Designing a minibinder against a plasmid stabilization protein

We begin with a tyrosine. It sits beside a phenylalanine on a loop of our target, a plasmid stabilization protein from Campylobacterales, and borders a stretch of nonpolar strand residues with charged groups around its edges.

Here is the target, possibly one domain of the full protein: MLDKIVRSSEFKDNLSKILLYIAKDSKNRANSFKNSLKKELDELTFMPLKYRQSIYFNQENIRDFIFKGYCIPYVIDEINERVILLDIIKWEKR

And here is the 88-residue starting binder: DDDLEIVLAALDRLLKTRDPEERQRLLERAARVLFRKHPAFARSGGKGDLSQYSPKTRMRIKRSYAILRVYAEENPRLAALMREIVAQ

Predicted complex (target, then binder):
Amino acid sequence: MLDKIVRSSEFKDNLSKILLYIAKDSKNRANSFKNSLKKELDELTFMPLKYRQSIYFNQENIRDFIFKGYCIPYVIDEINERVILLDIIKWEKR
Amino acid sequence: DDDLEIVLAALDRLLKTRDPEERQRLLERAARVLFRKHPAFARSGGKGDLSQYSPKTRMRIKRSYAILRVYAEENPRLAALMREIVAQ
């Protein structure tokens, strides 16, 4: 059904910053983070409703994926057969 | 915030509509309302200070903007509109 994942500029920029931050402590942890994230995101074209609906929108096609303390908001643009990754940010609820 | 609810409703309907002309109108409506409500945030390219708003409202503004930015990357009319609003 869904054809591809679109990575926004904000997602790409912030992921780069996060990977650099982790790599300062350990390149192995940064690589593991990157590879695990890629694996989970690749599944979204197959299972786009896997993660829960955003608490900020009343719309089932706008969702939040929480991964290792980060939040990745995404949109299921079903009409254009794609998932759009909007951002990756530190997950804080306070 | 009534203006933010207009933005959210437009984006919600965008995801449910197949008509390209209606999708364009919804994108343009959302952009106009969001950018006029938050001009300093829009002028900074989404980096502006939103600390005056509750955490929930900040996330709604940021995510609405993020959605519009992604669509603008593939929608020259929307991109031109967003630049025009920022220039005013």

All the structures and effects we discuss are computed by a predictive model, and none is measured.

That tyrosine is the target's Y56. The binder's fourth helix runs past it and F57, then across P73, V75, I84 and L86, while the first helix meets the target near Q59 and I62. Each design is compared with the baseline, the best binder so far, which for now is the starting sequence.

1. The D12Y and E74T variant, set against the baseline, is predicted to bind about equally well. In the first helix, tyrosine still touches the target's Q59 but loses aspartate's hydrogen bond. In the fourth, threonine gives up a salt bridge to the target's R82. A new salt bridge from binder K16 to target E60 may help compensate. We keep the baseline.

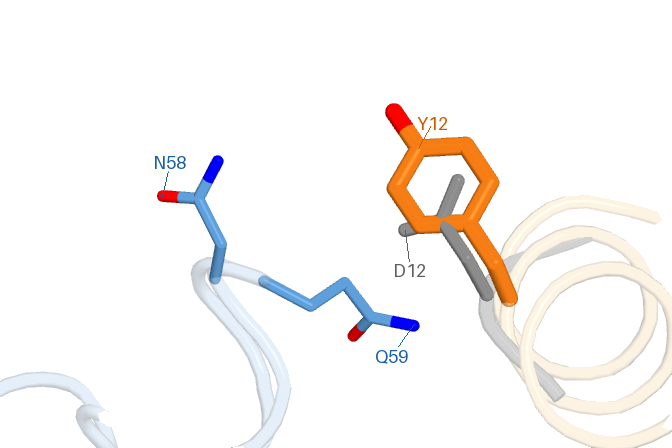
D12Y beside the target's N58 and Q59, with the old side chain gray, the new one orange and target residues blue. The close-ups each come from a single predicted structure, whose polar contacts are dashed; the text goes by what most predictions agree on, which may be fewer bonds.

2. With T17Y and R63E, predicted association deteriorates sharply. The model cannot place this binder reliably, so we have no new contacts to read. Loop residue T17 only grazes the target's I79, whereas R63, in the fourth helix, lies against the target's Y56, F57 and P73, hydrogen-bonds to S54 and pairs with D64. Reversing that charge is a plausible cause, though the substitutions are not separated.

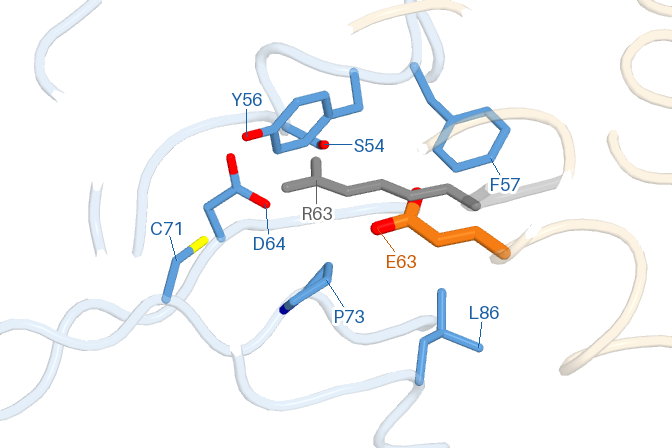
R63E among the target's S54, Y56, F57, D64 and P73.

3. For L15V with K16R, the computed consequence for complex formation is little difference. In the first helix, leucine rests against the target's Q59, I62 and V75. The shorter valine instead meets N61 and D77, and its backbone hydrogen-bonds to E78 and I79. Position 16, previously marginal, gains a salt bridge to the target's E78. One set of contacts seems to stand in for another, and we retain neither substitution.

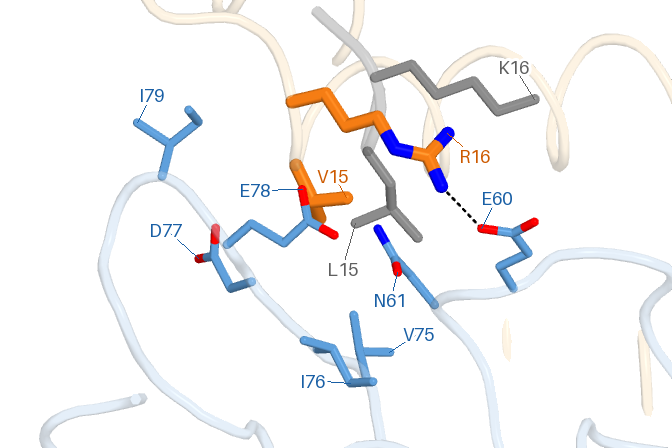
L15V and K16R near the target's N61, D77, E78 and I79.

4. Together, L8I and I67V are expected to leave the complex essentially unchanged. Position 8, in the first helix, loses its contact with the target's F57. In the fourth helix, valine keeps the target's L86 but no longer reaches V75. This modest loss of nonpolar contact appears tolerable.

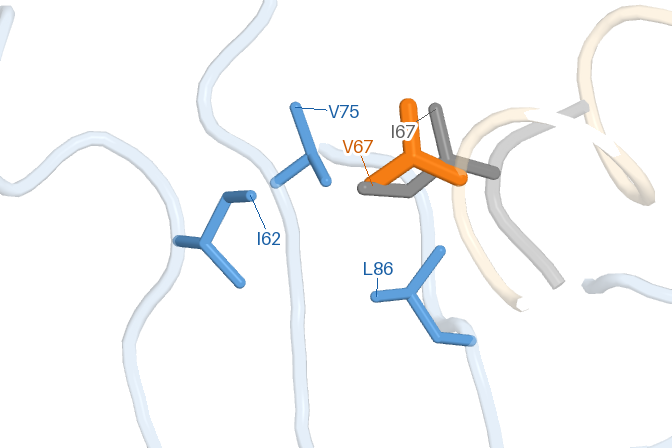
I67V with the target's I62, V75 and L86.

5. The R60V variant is modelled as an equivalent binder. Arginine, in the fourth helix, leans on the target's Y56 and hydrogen-bonds to its backbone. Valine cannot make that bond and touches F57 instead, which suggests that the bond is replaceable.

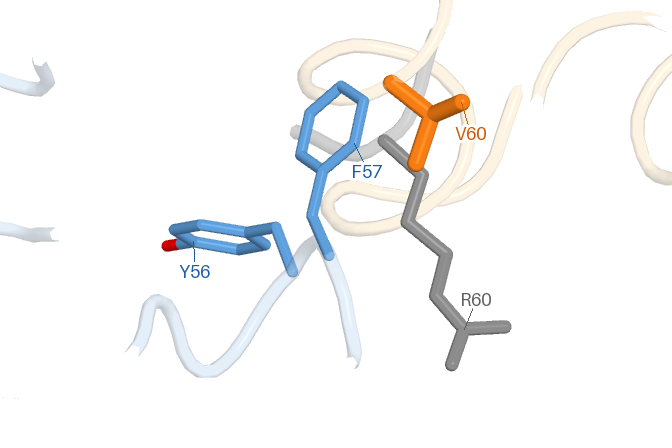
R60V next to the target's Y56 and F57.

6. With L14F and R63S, predicted association seems to hold. Position 14, in the first helix, goes from brushing the target's I79 to having no consistent partner. Serine gives up arginine's network and only skims the target's P73 and L86, while binder K62 finds a salt bridge to target D87. Apparently position 63 can do without its positive charge, at least in this pairing.

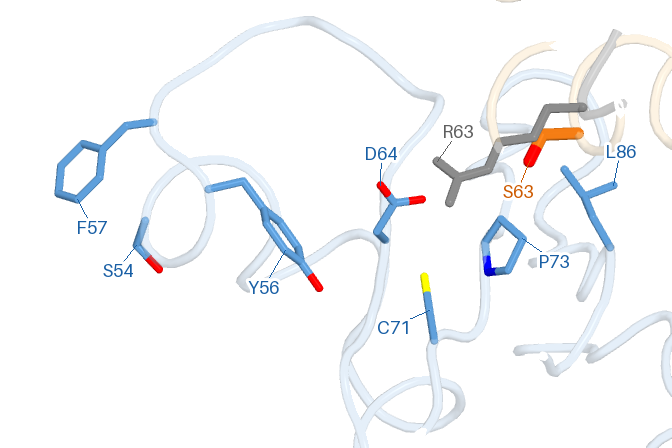
R63S amid the target's Y56, F57, D64, P73 and L86.

7. R60Q makes no appreciable difference to computed complex formation. Glutamine's amide preserves the hydrogen bond to the backbone of the target's Y56, and the side chain still lies against that residue. A neutral group seems to serve as well as a charged one. The baseline stands.

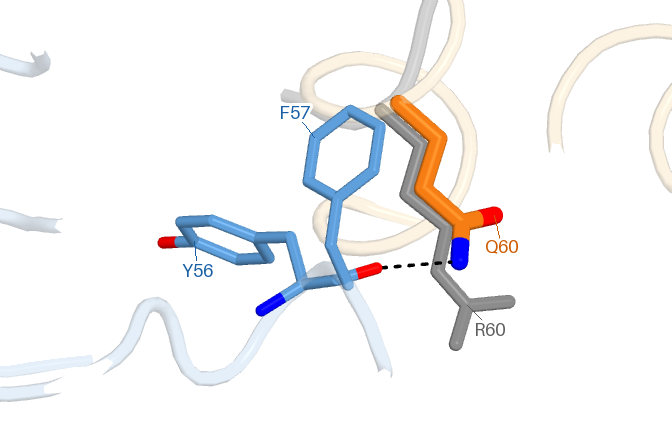
R60Q alongside the target's Y56 and F57.

8. We expect R18K and R60K to leave the complex about as strong as before. In the binder's loop, lysine 18 keeps the contact with the target's I79. Lysine 60 stays against Y56 but drops the backbone hydrogen bond. Both lysines offer a long hydrocarbon stem, as arginine does, which may suffice.

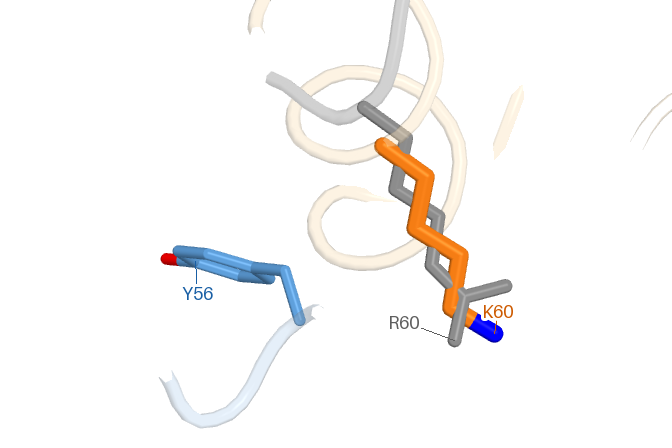
R60K and the target's Y56.

9. The K56S and A66W variant is a weaker binder in the prediction. Both substitutions lie in the fourth helix. Serine retains little of lysine's contact with the target's Y56. Tryptophan extends alanine's contact with the target's L86 to E10 and D87, putting a bulky ring between acidic groups. Either change could be responsible, and touching more residues is no guarantee of a better fit.

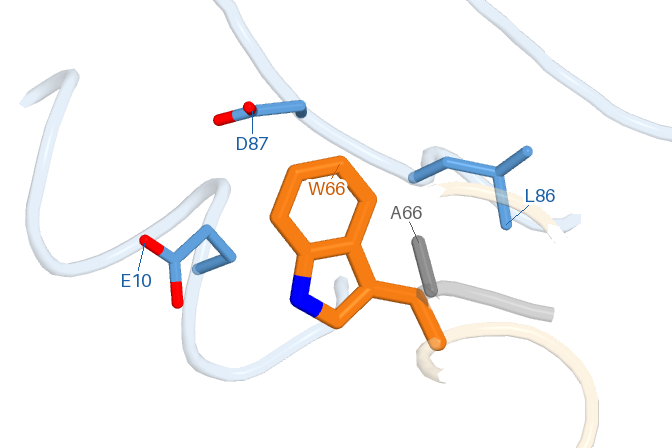
A66W by the target's E10, L86 and D87.

10. With R23K and E74Y, modelled association deteriorates. In the second helix, arginine forms a salt bridge with the target's D77, which the shorter lysine hardly reaches. Tyrosine 74 loses the bridge to the target's R82 and finds no stable replacement. Since design 1 tolerates losing that bridge, the cost may come from position 23, the ring's bulk or the combined losses.

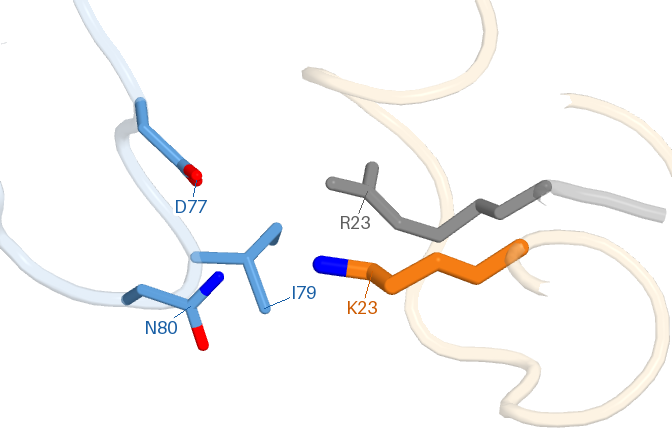
R23K near the target's D77, I79 and N80.

11. For R60N, the predicted effect on complex formation is negligible. Asparagine keeps the hydrogen bond to the backbone of the target's Y56 but no longer nestles against that residue. Position 60 looks permissive, and we still have our starting baseline.

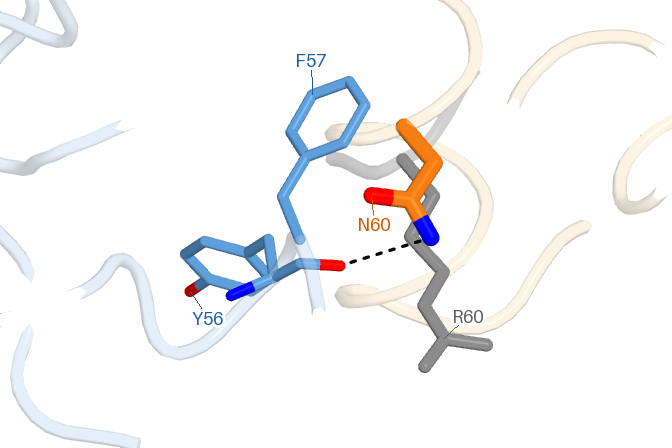
R60N facing the target's Y56 and F57.

12. L14T and I67Y are expected to weaken the complex. Position 14 remains only faintly in touch with the target's I79. Tyrosine 67 keeps the target's V75 but loses L86, which both isoleucine and valine reach. A large ring may fit this surface poorly, although threonine could also destabilize the first helix.

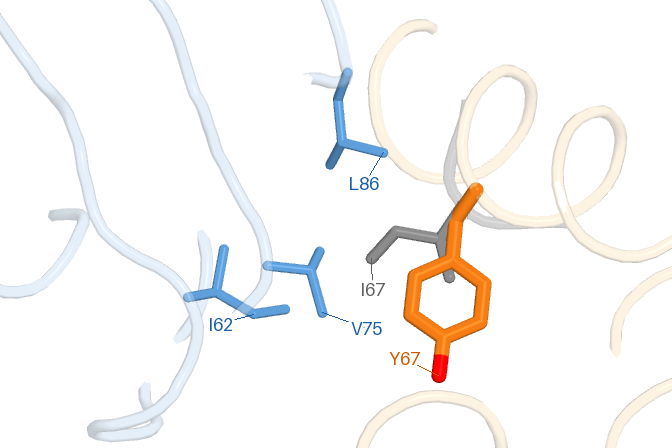
I67Y over the target's I62, V75 and L86.

13. The D12E and L14P variant is predicted to bind more weakly than the baseline. Glutamate touches the target's Q59 without aspartate's hydrogen bond, a loss that design 1 tolerates. Position 14 stays peripheral, so the contacts explain little. Proline lacks the backbone NH that a helix needs, and may disturb the first helix.

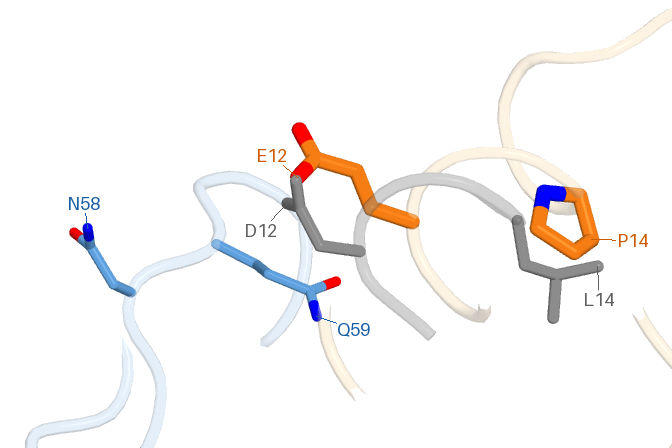
D12E and L14P, with the target's N58 and Q59.

14. With R63E and Y71I, predicted association falls off steeply. Glutamate touches the target's F57, P73 and L86, but puts a negative charge near D64, formerly arginine's partner. Further along the fourth helix, isoleucine loses tyrosine's hydrogen bond to the target's D77 and its contact with I84. Both changes may hurt, but the parallel with design 2 suggests charge repulsion at position 63.

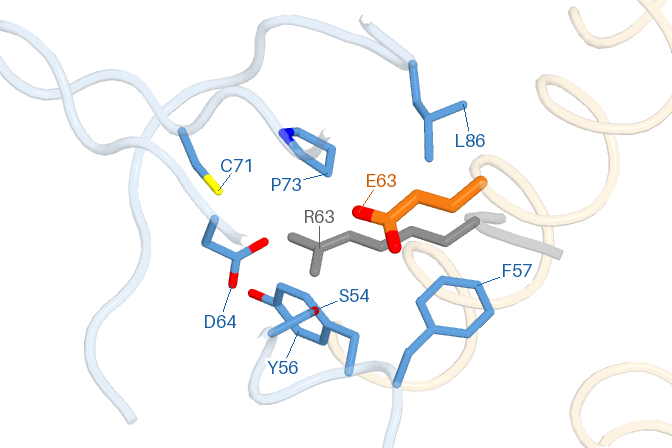
R63E with the target's F57, D64, P73 and L86.

15. For A66T with E74D, the computed consequence for complex formation is a gain. Threonine keeps the contact with the target's L86, and now also touches and hydrogen-bonds to E10. Its methyl and hydroxyl groups plausibly suit this boundary between nonpolar and charged surface. Aspartate preserves the salt bridge to the target's R82 with a shorter side chain. We cannot divide the credit, and both substitutions enter the new baseline.

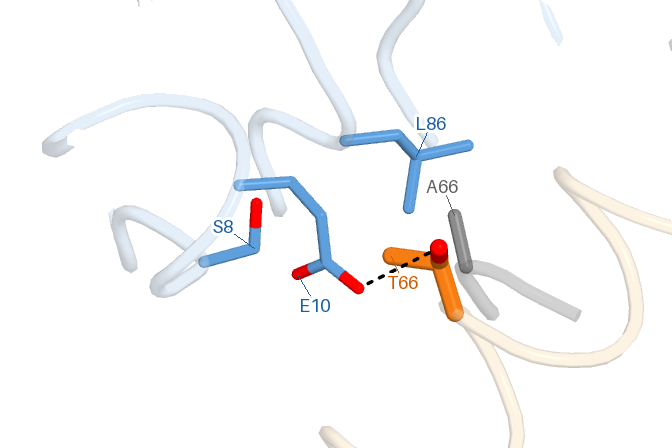
A66T beside the target's S8, E10 and L86.

16. L8F and L15Y are expected to weaken the complex greatly. Phenylalanine loses the contact with the target's F57, as isoleucine does without penalty in design 4. Tyrosine 15 keeps the target's V75 but trades Q59 and I62 for N61, and binder R18 leaves target I79. The rings may be too bulky to let the first helix settle. We discard both.

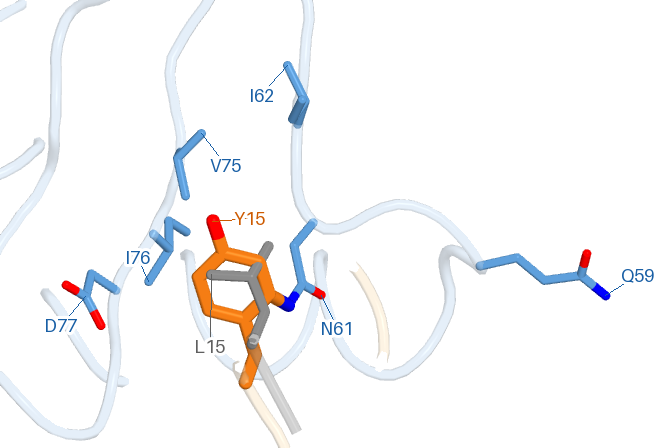
L15Y among the target's Q59, N61, I62 and V75.

17. The D12A and R60Q variant is a stronger binder in the model. In the current baseline, D12 scarcely reaches the target's Q59, whereas alanine sits against it. Glutamine 60 keeps arginine's contacts with the target's Y56. Because R60Q alone is neutral in design 7, the small, helix-favoring alanine is the likelier contributor, though that comparison uses an earlier baseline. We carry both forward.

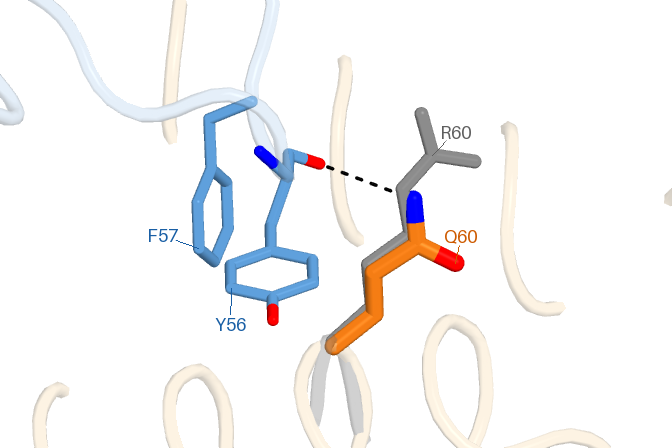
R60Q at the target's Y56 and F57.

18. With L15K, predicted association deteriorates severely. Lysine gains a salt bridge to the target's E60 and touches N61, but abandons Q59, I62 and V75. Binder Y71 also loses its hydrogen bond to target D77. This substitution stands alone, so we can infer that a salt bridge is poor compensation for leucine's nonpolar fit. Leucine stays.

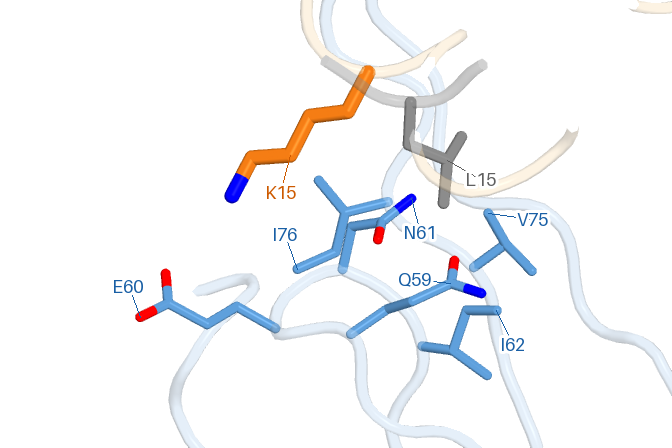
L15K near the target's Q59, E60, N61, I62 and V75.

19. R63L brings a predicted gain in complex formation. Leucine gives up the salt bridge to the target's D64, keeps Y56, F57 and P73, and adds L86. Binder I67 now reaches target F57 as well. This largely nonpolar site seems to reward a hydrophobic side chain, which fits with serine bringing no gain and glutamate accompanying large losses. We adopt the substitution.

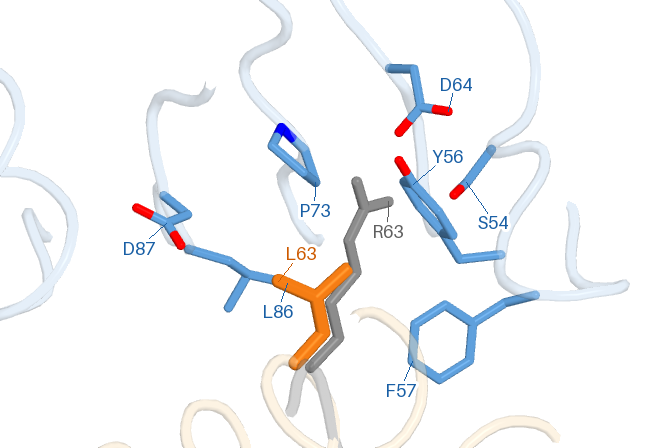
R63L surrounded by the target's Y56, F57, D64, P73 and L86.

Design 19 is our best overall. It carries D12A, R60Q, R63L, A66T and E74D, and is predicted to bind far better than the start, with a confidently modelled interface.

Its sequence is: DDDLEIVLAALARLLKTRDPEERQRLLERAARVLFRKHPAFARSGGKGDLSQYSPKTRMQIKLSYTILRVYAEDNPRLAALMREIVAQ

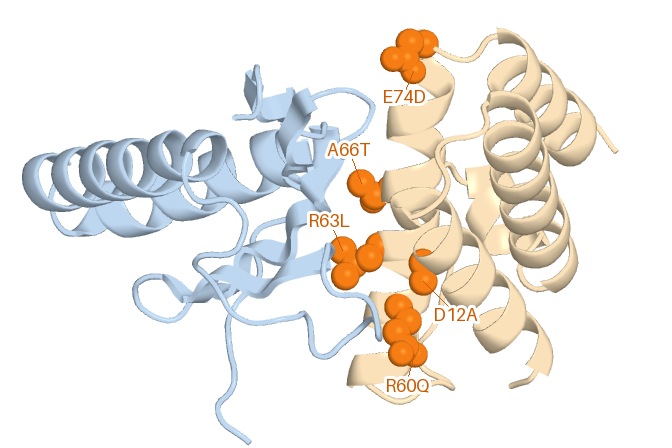
The final complex, with the target pale blue, the binder pale orange and side chains that differ from the start shown as orange spheres.

So what does this target want? The predictions favor a center of medium-sized aliphatic side chains: binder L63 against the target's Y56, F57, P73 and L86, binder I67 across F57, V75 and L86, and binder L15 against I62 and V75. Binder K56 and M59 also flank the target's Y56, while position 60 accepts varied chemistry.

Around that center, they favor a small residue at binder position 12 and polar groups matched to the rim. Binder T66 and R69 meet the target's E10, binder Y71 hydrogen-bonds to its D77, and binder D74 pairs with its R82, although their individual contributions are not isolated.

The predictions argue most directly against lysine at binder position 15. On the evidence of paired substitutions, they also discourage a negative charge at 63, large rings at 15, 66 and 67, and proline within the first helix. At the center of this site, they prefer a close nonpolar fit to a salt bridge.